# Designing a minibinder against SUI1

The target is translation initiation factor SUI1 from Pleistophoridae, possibly a single domain of it.

Target sequence: MSHELTPMDNEKQIHVRIQQIYGKKKVTTITGIEDEMITDILKELRRKLSCGGNLSKDKKVVQLQGDYSFSIGDVLGRMLGDVKIVVHGKK

Starting binder: NNVSEDEEGVSPEERRLMRRLMRTLEEYIKTYEKYAKGRSKKLKKRLERLKKEIVELMKKSKYPLLETFPKAPEMSVEEFSSMARFLLSALRN

Co-folded model of the target and the binder:
Amino acid sequence: MSHELTPMDNEKQIHVRIQQIYGKKKVTTITGIEDEMITDILKELRRKLSCGGNLSKDKKVVQLQGDYSFSIGDVLGRMLGDVKIVVHGKK
Amino acid sequence: NNVSEDEEGVSPEERRLMRRLMRTLEEYIKTYEKYAKGRSKKLKKRLERLKKEIVELMKKSKYPLLETFPKAPEMSVEEFSSMARFLLSALRN
Repeated sequence: MSHELTPMDNEKQIHVRIQQIYGKKKVTTITGIEDEMITDILKELRRKLSCGGNLSKDKKVVQLQGDYSFSIGDVLGRMLGDVKIVVHGKK
Repeated sequence: NNVSEDEEGVSPEERRLMRRLMRTLEEYIKTYEKYAKGRSKKLKKRLERLKKEIVELMKKSKYPLLETFPKAPEMSVEEFSSMARFLLSALRN
């Protein structure tokens, strides 16, 4: 039950944010994915969600075309397993 | 074929700005393809100028584009090309 919650050394927390970019168009932004996994995770997300995707500078931020706030927890949980996923800014 | 007000609640001025942003992104992407085939100082200078124009258009928007792409002004021409392709697709769809 007890997981390591070391603030400085624990990067096992994934954050998801939804941002409006034009009219009703949205981008889903994901941070916290480990560097060695991030490219494979982006490829699988694009395939499973049939969406455009991007890696930002330093390959630390995944961006997806669309609003996946409702589905992203399940999809990421199946790929990553034991990781905490926080979805921010829901309306 | 744009009406004065649309169903997404976008003003005519904002829609005009977005059309200009999309056209400038297209020009960046096309220029980058030439640059990737045969790098030259002239093409890199053009890419830097186009990047500046795109960033200025993003600043003028009522939408938080720079919050979505906060590193855009600092990106290399290579990184910016990836972002430009994604942003263009996201604005169209």

All structures and binding effects described here were computed, and none was measured.

## 1. L65N

The first mutant replaced L65, a binder loop residue that rested against target I21. It was predicted to associate far less readily than the parent sequence, here the starting binder. No reliable pose emerged, perhaps because polar asparagine made a poor partner for isoleucine.

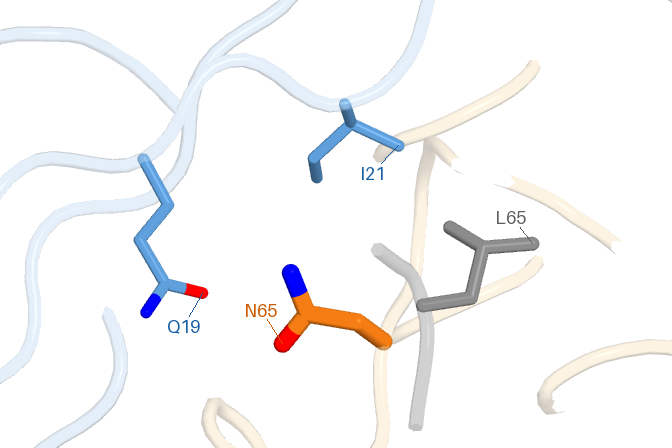
Binder L65N near target Q19 and I21, with the old side chain gray, the new one orange and target residues blue. Here and below, any dashes link polar atoms that lie close in one sampled model; the text counts only contacts that most of the models share.

## 2. Y63K, T68I, S89D, A90L

Binder Y63 had covered target Q20 through G23, while T68 touched Q19, I21 and V27 and made a backbone hydrogen bond to Q63. S89 had hydrogen-bonded to target Q65, which A90 grazed. Together, the replacements diminished predicted binding. L90 packed more fully, but K63 retained only target I21 and D89 lost the hydrogen bond. No single replacement could be blamed.

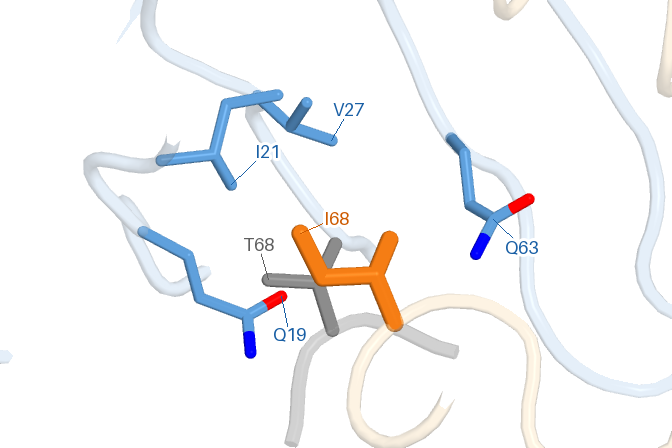
Binder T68I beside target Q19, I21, V27 and Q63.

## 3. M83K

Binder M83, in helix 3, had no steady target contact. Lysine presumably made the binder far inferior to the parent sequence, and no dependable pose was found. The contacts did not explain this, though a charge here may have disturbed the binder's own packing.

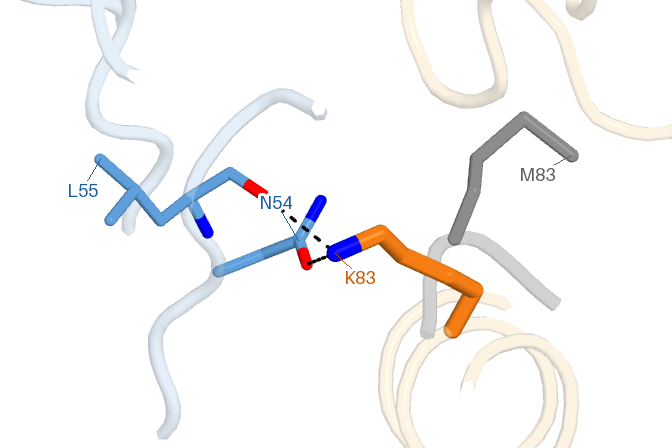
Binder M83K near target N54 and L55.

## 4. Y63F

Besides covering target Q20 through G23, binder Y63 hydrogen-bonded to the G23 backbone. With phenylalanine in place, predicted binding fell. F63 touched only target I21, and binder T68 lost its contacts with Q19 and Q63. Since only a hydroxyl was removed, that group probably helped position the loop.

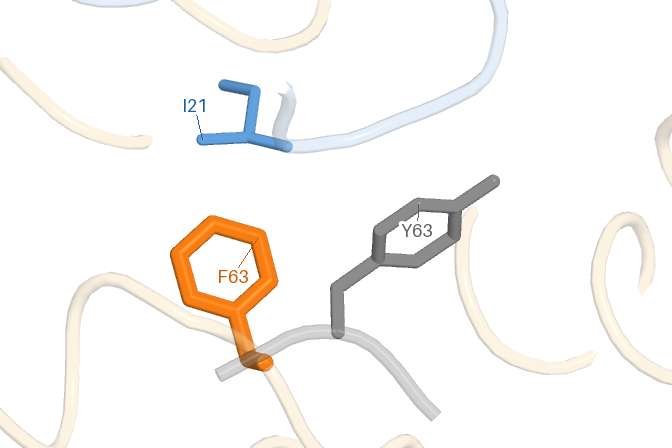
Binder Y63F by target I21, with the old binder laid onto the new pose.

## 5. F69L

The binder's loop residue F69 lay against target Q63. The modelled interface with leucine was far worse than that of the parent sequence, with no trustworthy pose. Hydrophobicity alone seemed insufficient, and the ring's size or flat shape may have mattered.

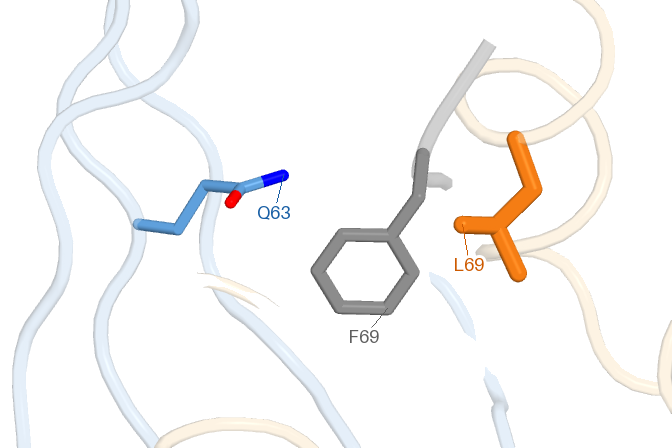
Binder F69L by target Q63, with the mutant laid onto the earlier pose.

## 6. N93T

The binder's last residue, N93, brushed target K25 and Q65. Threonine brought a predicted loss relative to the parent sequence. Yet T93 hydrogen-bonded to Q65 and, through its backbone, to K25, so the contacts left the loss unexplained.

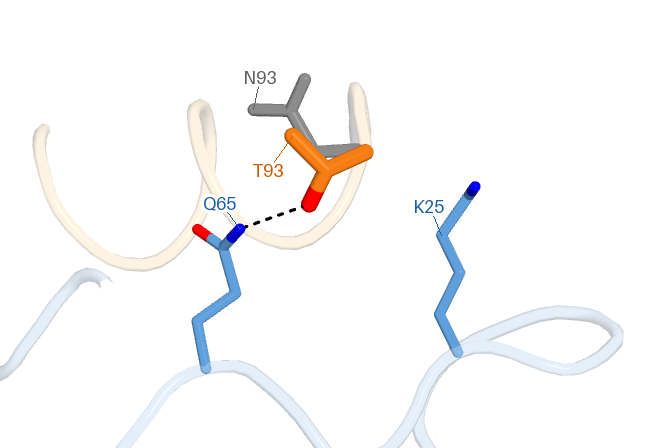
Binder N93T beside target K25 and Q65.

## 7. S82K

Binder S82, in helix 3, only skimmed target N54. The lysine mutant was expected to associate about as readily as the parent sequence. K82 stayed equally marginal, suggesting room for a long, charged side chain, while binder L91 picked up target I21.

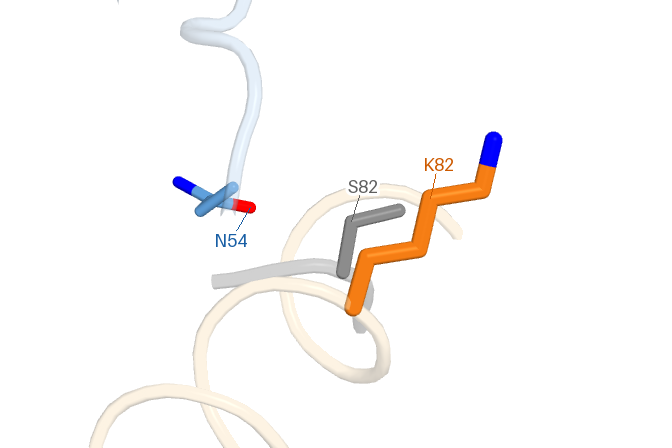
Binder S82K near target N54.

## 8. V10M, F69Y, E74M, L91F

Binder V10 and L91 both leaned on target Y22, F69 met Q63, and E74 had no lasting contact. Computed binding was greatly diminished by this combination, and no convincing pose remained. Three contacting side chains had grown, so crowding was plausible, but their effects could not be separated.

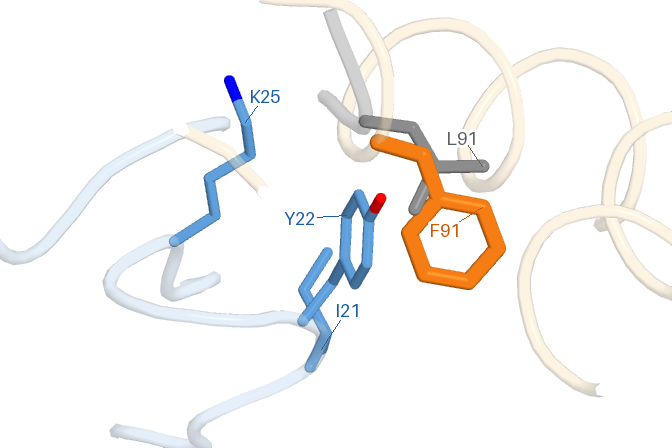
Binder L91F near target I21, Y22 and K25.

## 9. L65K

This mutant put lysine in place of the binder leucine touching target I21. It was predicted to be far inferior to the parent sequence and could not be placed reliably. Together with L65N, this suggested that the position needed a nonpolar side chain.

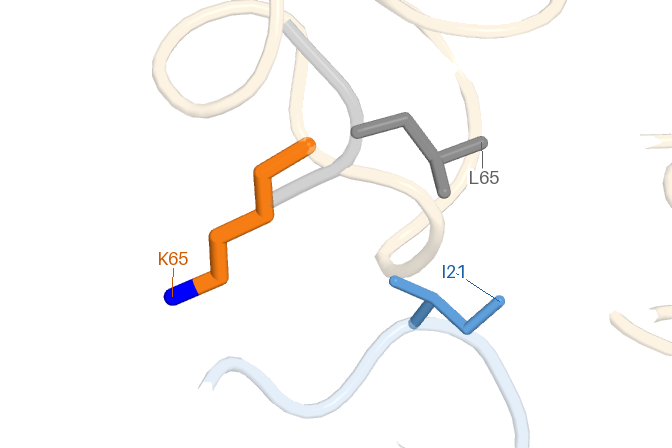
Binder L65K by target I21, with the mutant laid onto the earlier pose.

## 10. M18Q

Binder M18 reached from helix 1 to target Y22. With glutamine there, modelled binding fell, and the pose became uncertain. The two side chains are similar in length, so the aromatic ring probably favored methionine's nonpolar character.

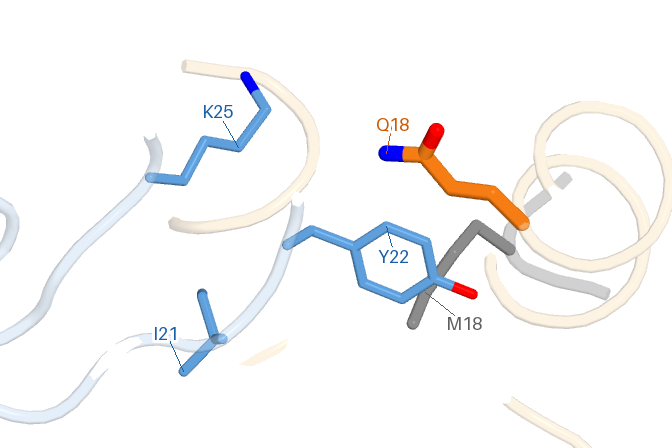
Binder M18Q near target I21, Y22 and K25.

## 11. A90T

Binder A90, in helix 3, lightly touched target I21, K25, V27 and Q65. The computed interface with threonine was about equal to that of the parent sequence. T90 packed against I21 and hydrogen-bonded to Q65, but burying a hydroxyl may have cost as much as it returned.

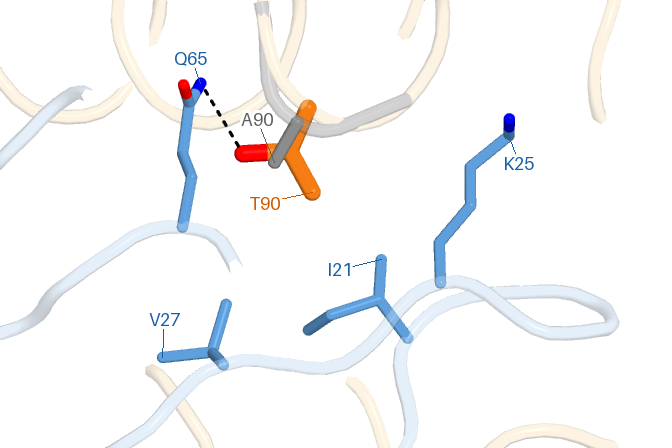
Binder A90T among target I21, K25, V27 and Q65.

## 12. A90L

The same lightly engaged alanine became leucine. The predicted result was parity with the parent sequence. L90 pressed against target I21, V27 and Q65, while binder T68 lost Q19 and V27, so one set of contacts may simply have displaced another.

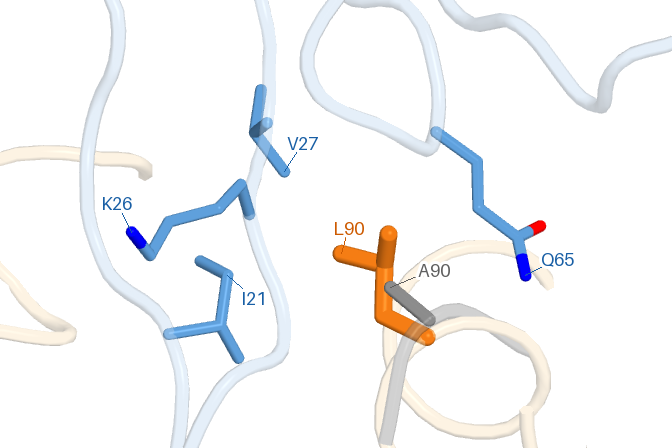
Binder A90L among target I21, K26, V27 and Q65.

## 13. T68I

Binder T68, which touched target Q19, I21 and V27 and bonded to Q63 through its backbone, was now replaced alone. The mutant was predicted to associate more readily and became the parent sequence. I68 kept only Q19 and the backbone bond, while binder L91 gained target I21 and Y63 lost its packing against G23. These shifts offered no clear explanation, though a branched, nonpolar side chain may have suited this strand surface.

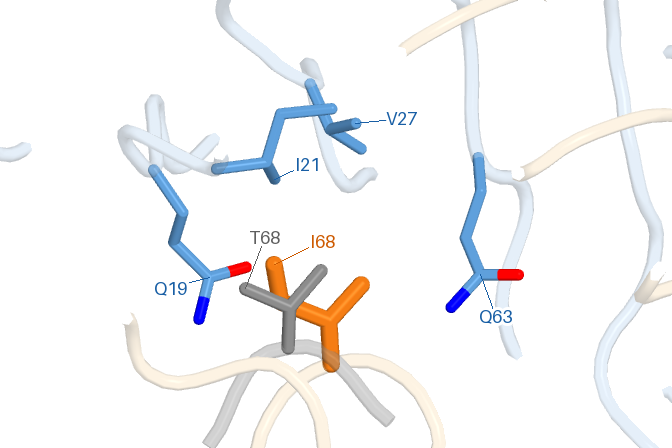
Binder T68I beside target Q19, I21, V27 and Q63.

## 14. E5P, T24K, S81G, M83F

Of these binder positions, only M83 now touched the target, faintly, at N54. Predicted binding was enhanced, and all four replacements were carried forward. P5 grazed target K24 and F83 grazed N54, while I68 lost its bond to Q63.

The clearer gains were nearby: binder D6 made a backbone hydrogen bond with target K24 and packed against K25, and E7 hydrogen-bonded to Y22. Proline may have steadied this loop, but no replacement was tested alone.

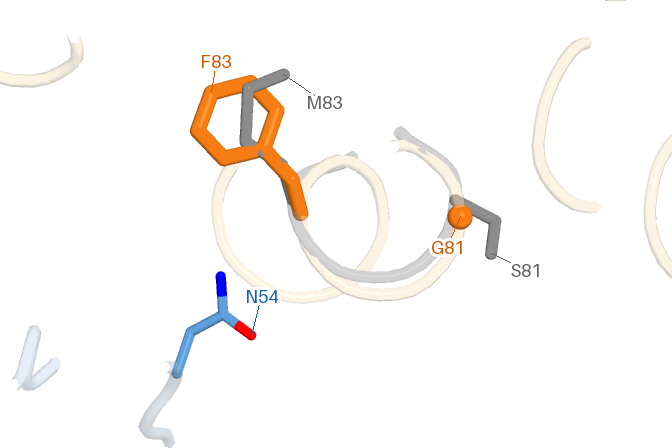
Binder M83F and S81G near target N54.

## 15. D6Q, E7V, E74W, F86M

Binder D6 and E7 held the contacts just described, and E74 now touched target K57. F86 spread across target V27, G52 through N54, and Q63 through Q65. The replacements presumably left the binder far inferior to the parent sequence, with no credible pose. Losing the broad ring or the acidic groups could have been responsible.

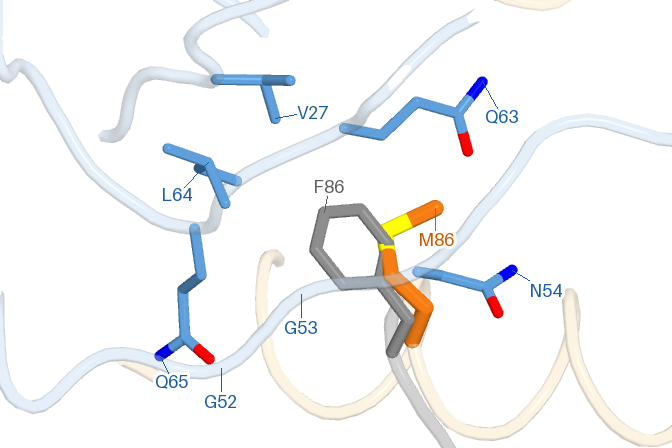
Binder F86M against target V27, G52, G53, N54, Q63, L64 and Q65.

## 16. K71D

The binder's loop residue K71 lay against target K57, pairing two positive charges. With aspartate in place, predicted binding rose, and this mutant became the parent sequence. D71 hydrogen-bonded to the K57 backbone, binder E79 packed against K57, and D6 formed a salt bridge with target K25. Relief of charge repulsion was a likely contributor.

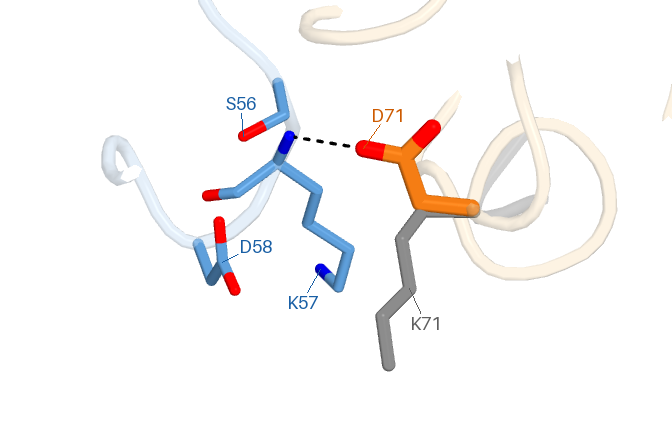
Binder K71D near target S56, K57 and D58.

## 17. E8R, I68Q, F86T, L91W

Binder E8 brushed target K24, I68 met Q19, F86 covered its broad patch, and L91 touched I21 and Y22. The mutant's modelled interface was far worse than that of the parent sequence, and no firm pose was obtained. Removing F86 was again a suspect, but so were the added positive charge, polar Q68 and bulky W91.

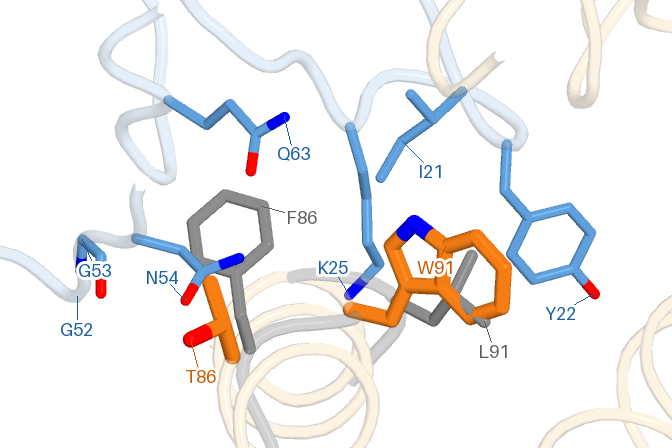
Binder F86T and L91W near target I21, Y22, K25, G52, G53, N54 and Q63, with the mutant laid onto the earlier pose.

## 18. P5D

Binder P5 made only glancing contact with target K24. Aspartate gave predicted parity with the parent sequence, which was retained. Backbone hydrogen bonds appeared from D5 to target K24 and from L91 to K25, but the D6 salt bridge disappeared, perhaps offsetting them. Proline itself therefore seemed dispensable.

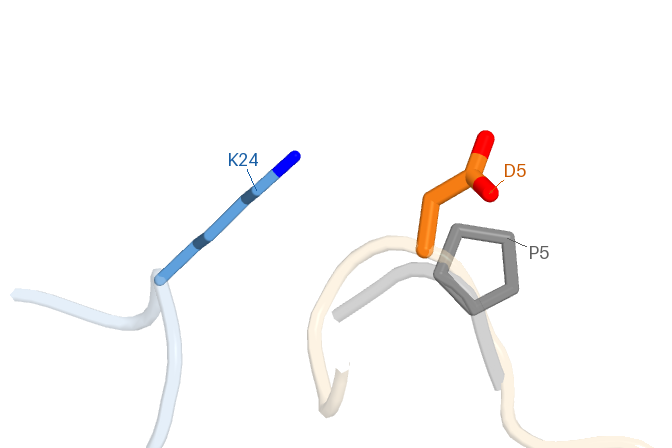
Binder P5D beside target K24.

## What the target wants from a binder

The best design was mutant 16, carrying E5P, T24K, T68I, K71D, S81G and M83F. It had a confidently modelled interface and was predicted to bind far better than the starting binder.

Final sequence: NNVSPDEEGVSPEERRLMRRLMRKLEEYIKTYEKYAKGRSKKLKKRLERLKKEIVELMKKSKYPLLEIFPDAPEMSVEEFGSFARFLLSALRN

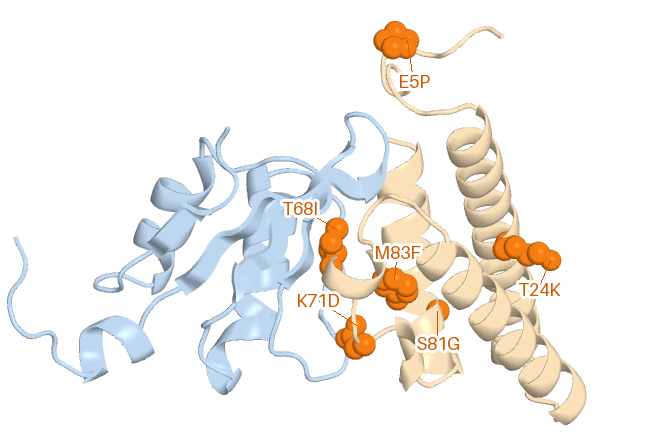
The final complex, with the target pale blue, the binder pale orange and side chains differing from the start as orange spheres.

The predictions favor nonpolar cover for target I21 and Y22, supplied by binder V10, M18, L65 and L91. They also favor tyrosine at binder position 63, isoleucine at 68 and phenylalanine at 69. Binder F86 made the broadest contact, although it was never replaced alone.

Around this core, the models favor acidic partners for the target's lysines: binder D6 for K25, and D71 and E79 for K57. Binder E7 and S89 added hydrogen bonds to target Y22 and Q65, while positions 5, 82 and 90 tolerated the alternatives tried.

The predictions argue against polar replacements at binder positions 18 and 65, lysine at 71 or 83, threonine at 93, and removing the Y63 hydroxyl or the F69 ring. Extra contacts alone, as at positions 90 and 93, did not improve predicted binding.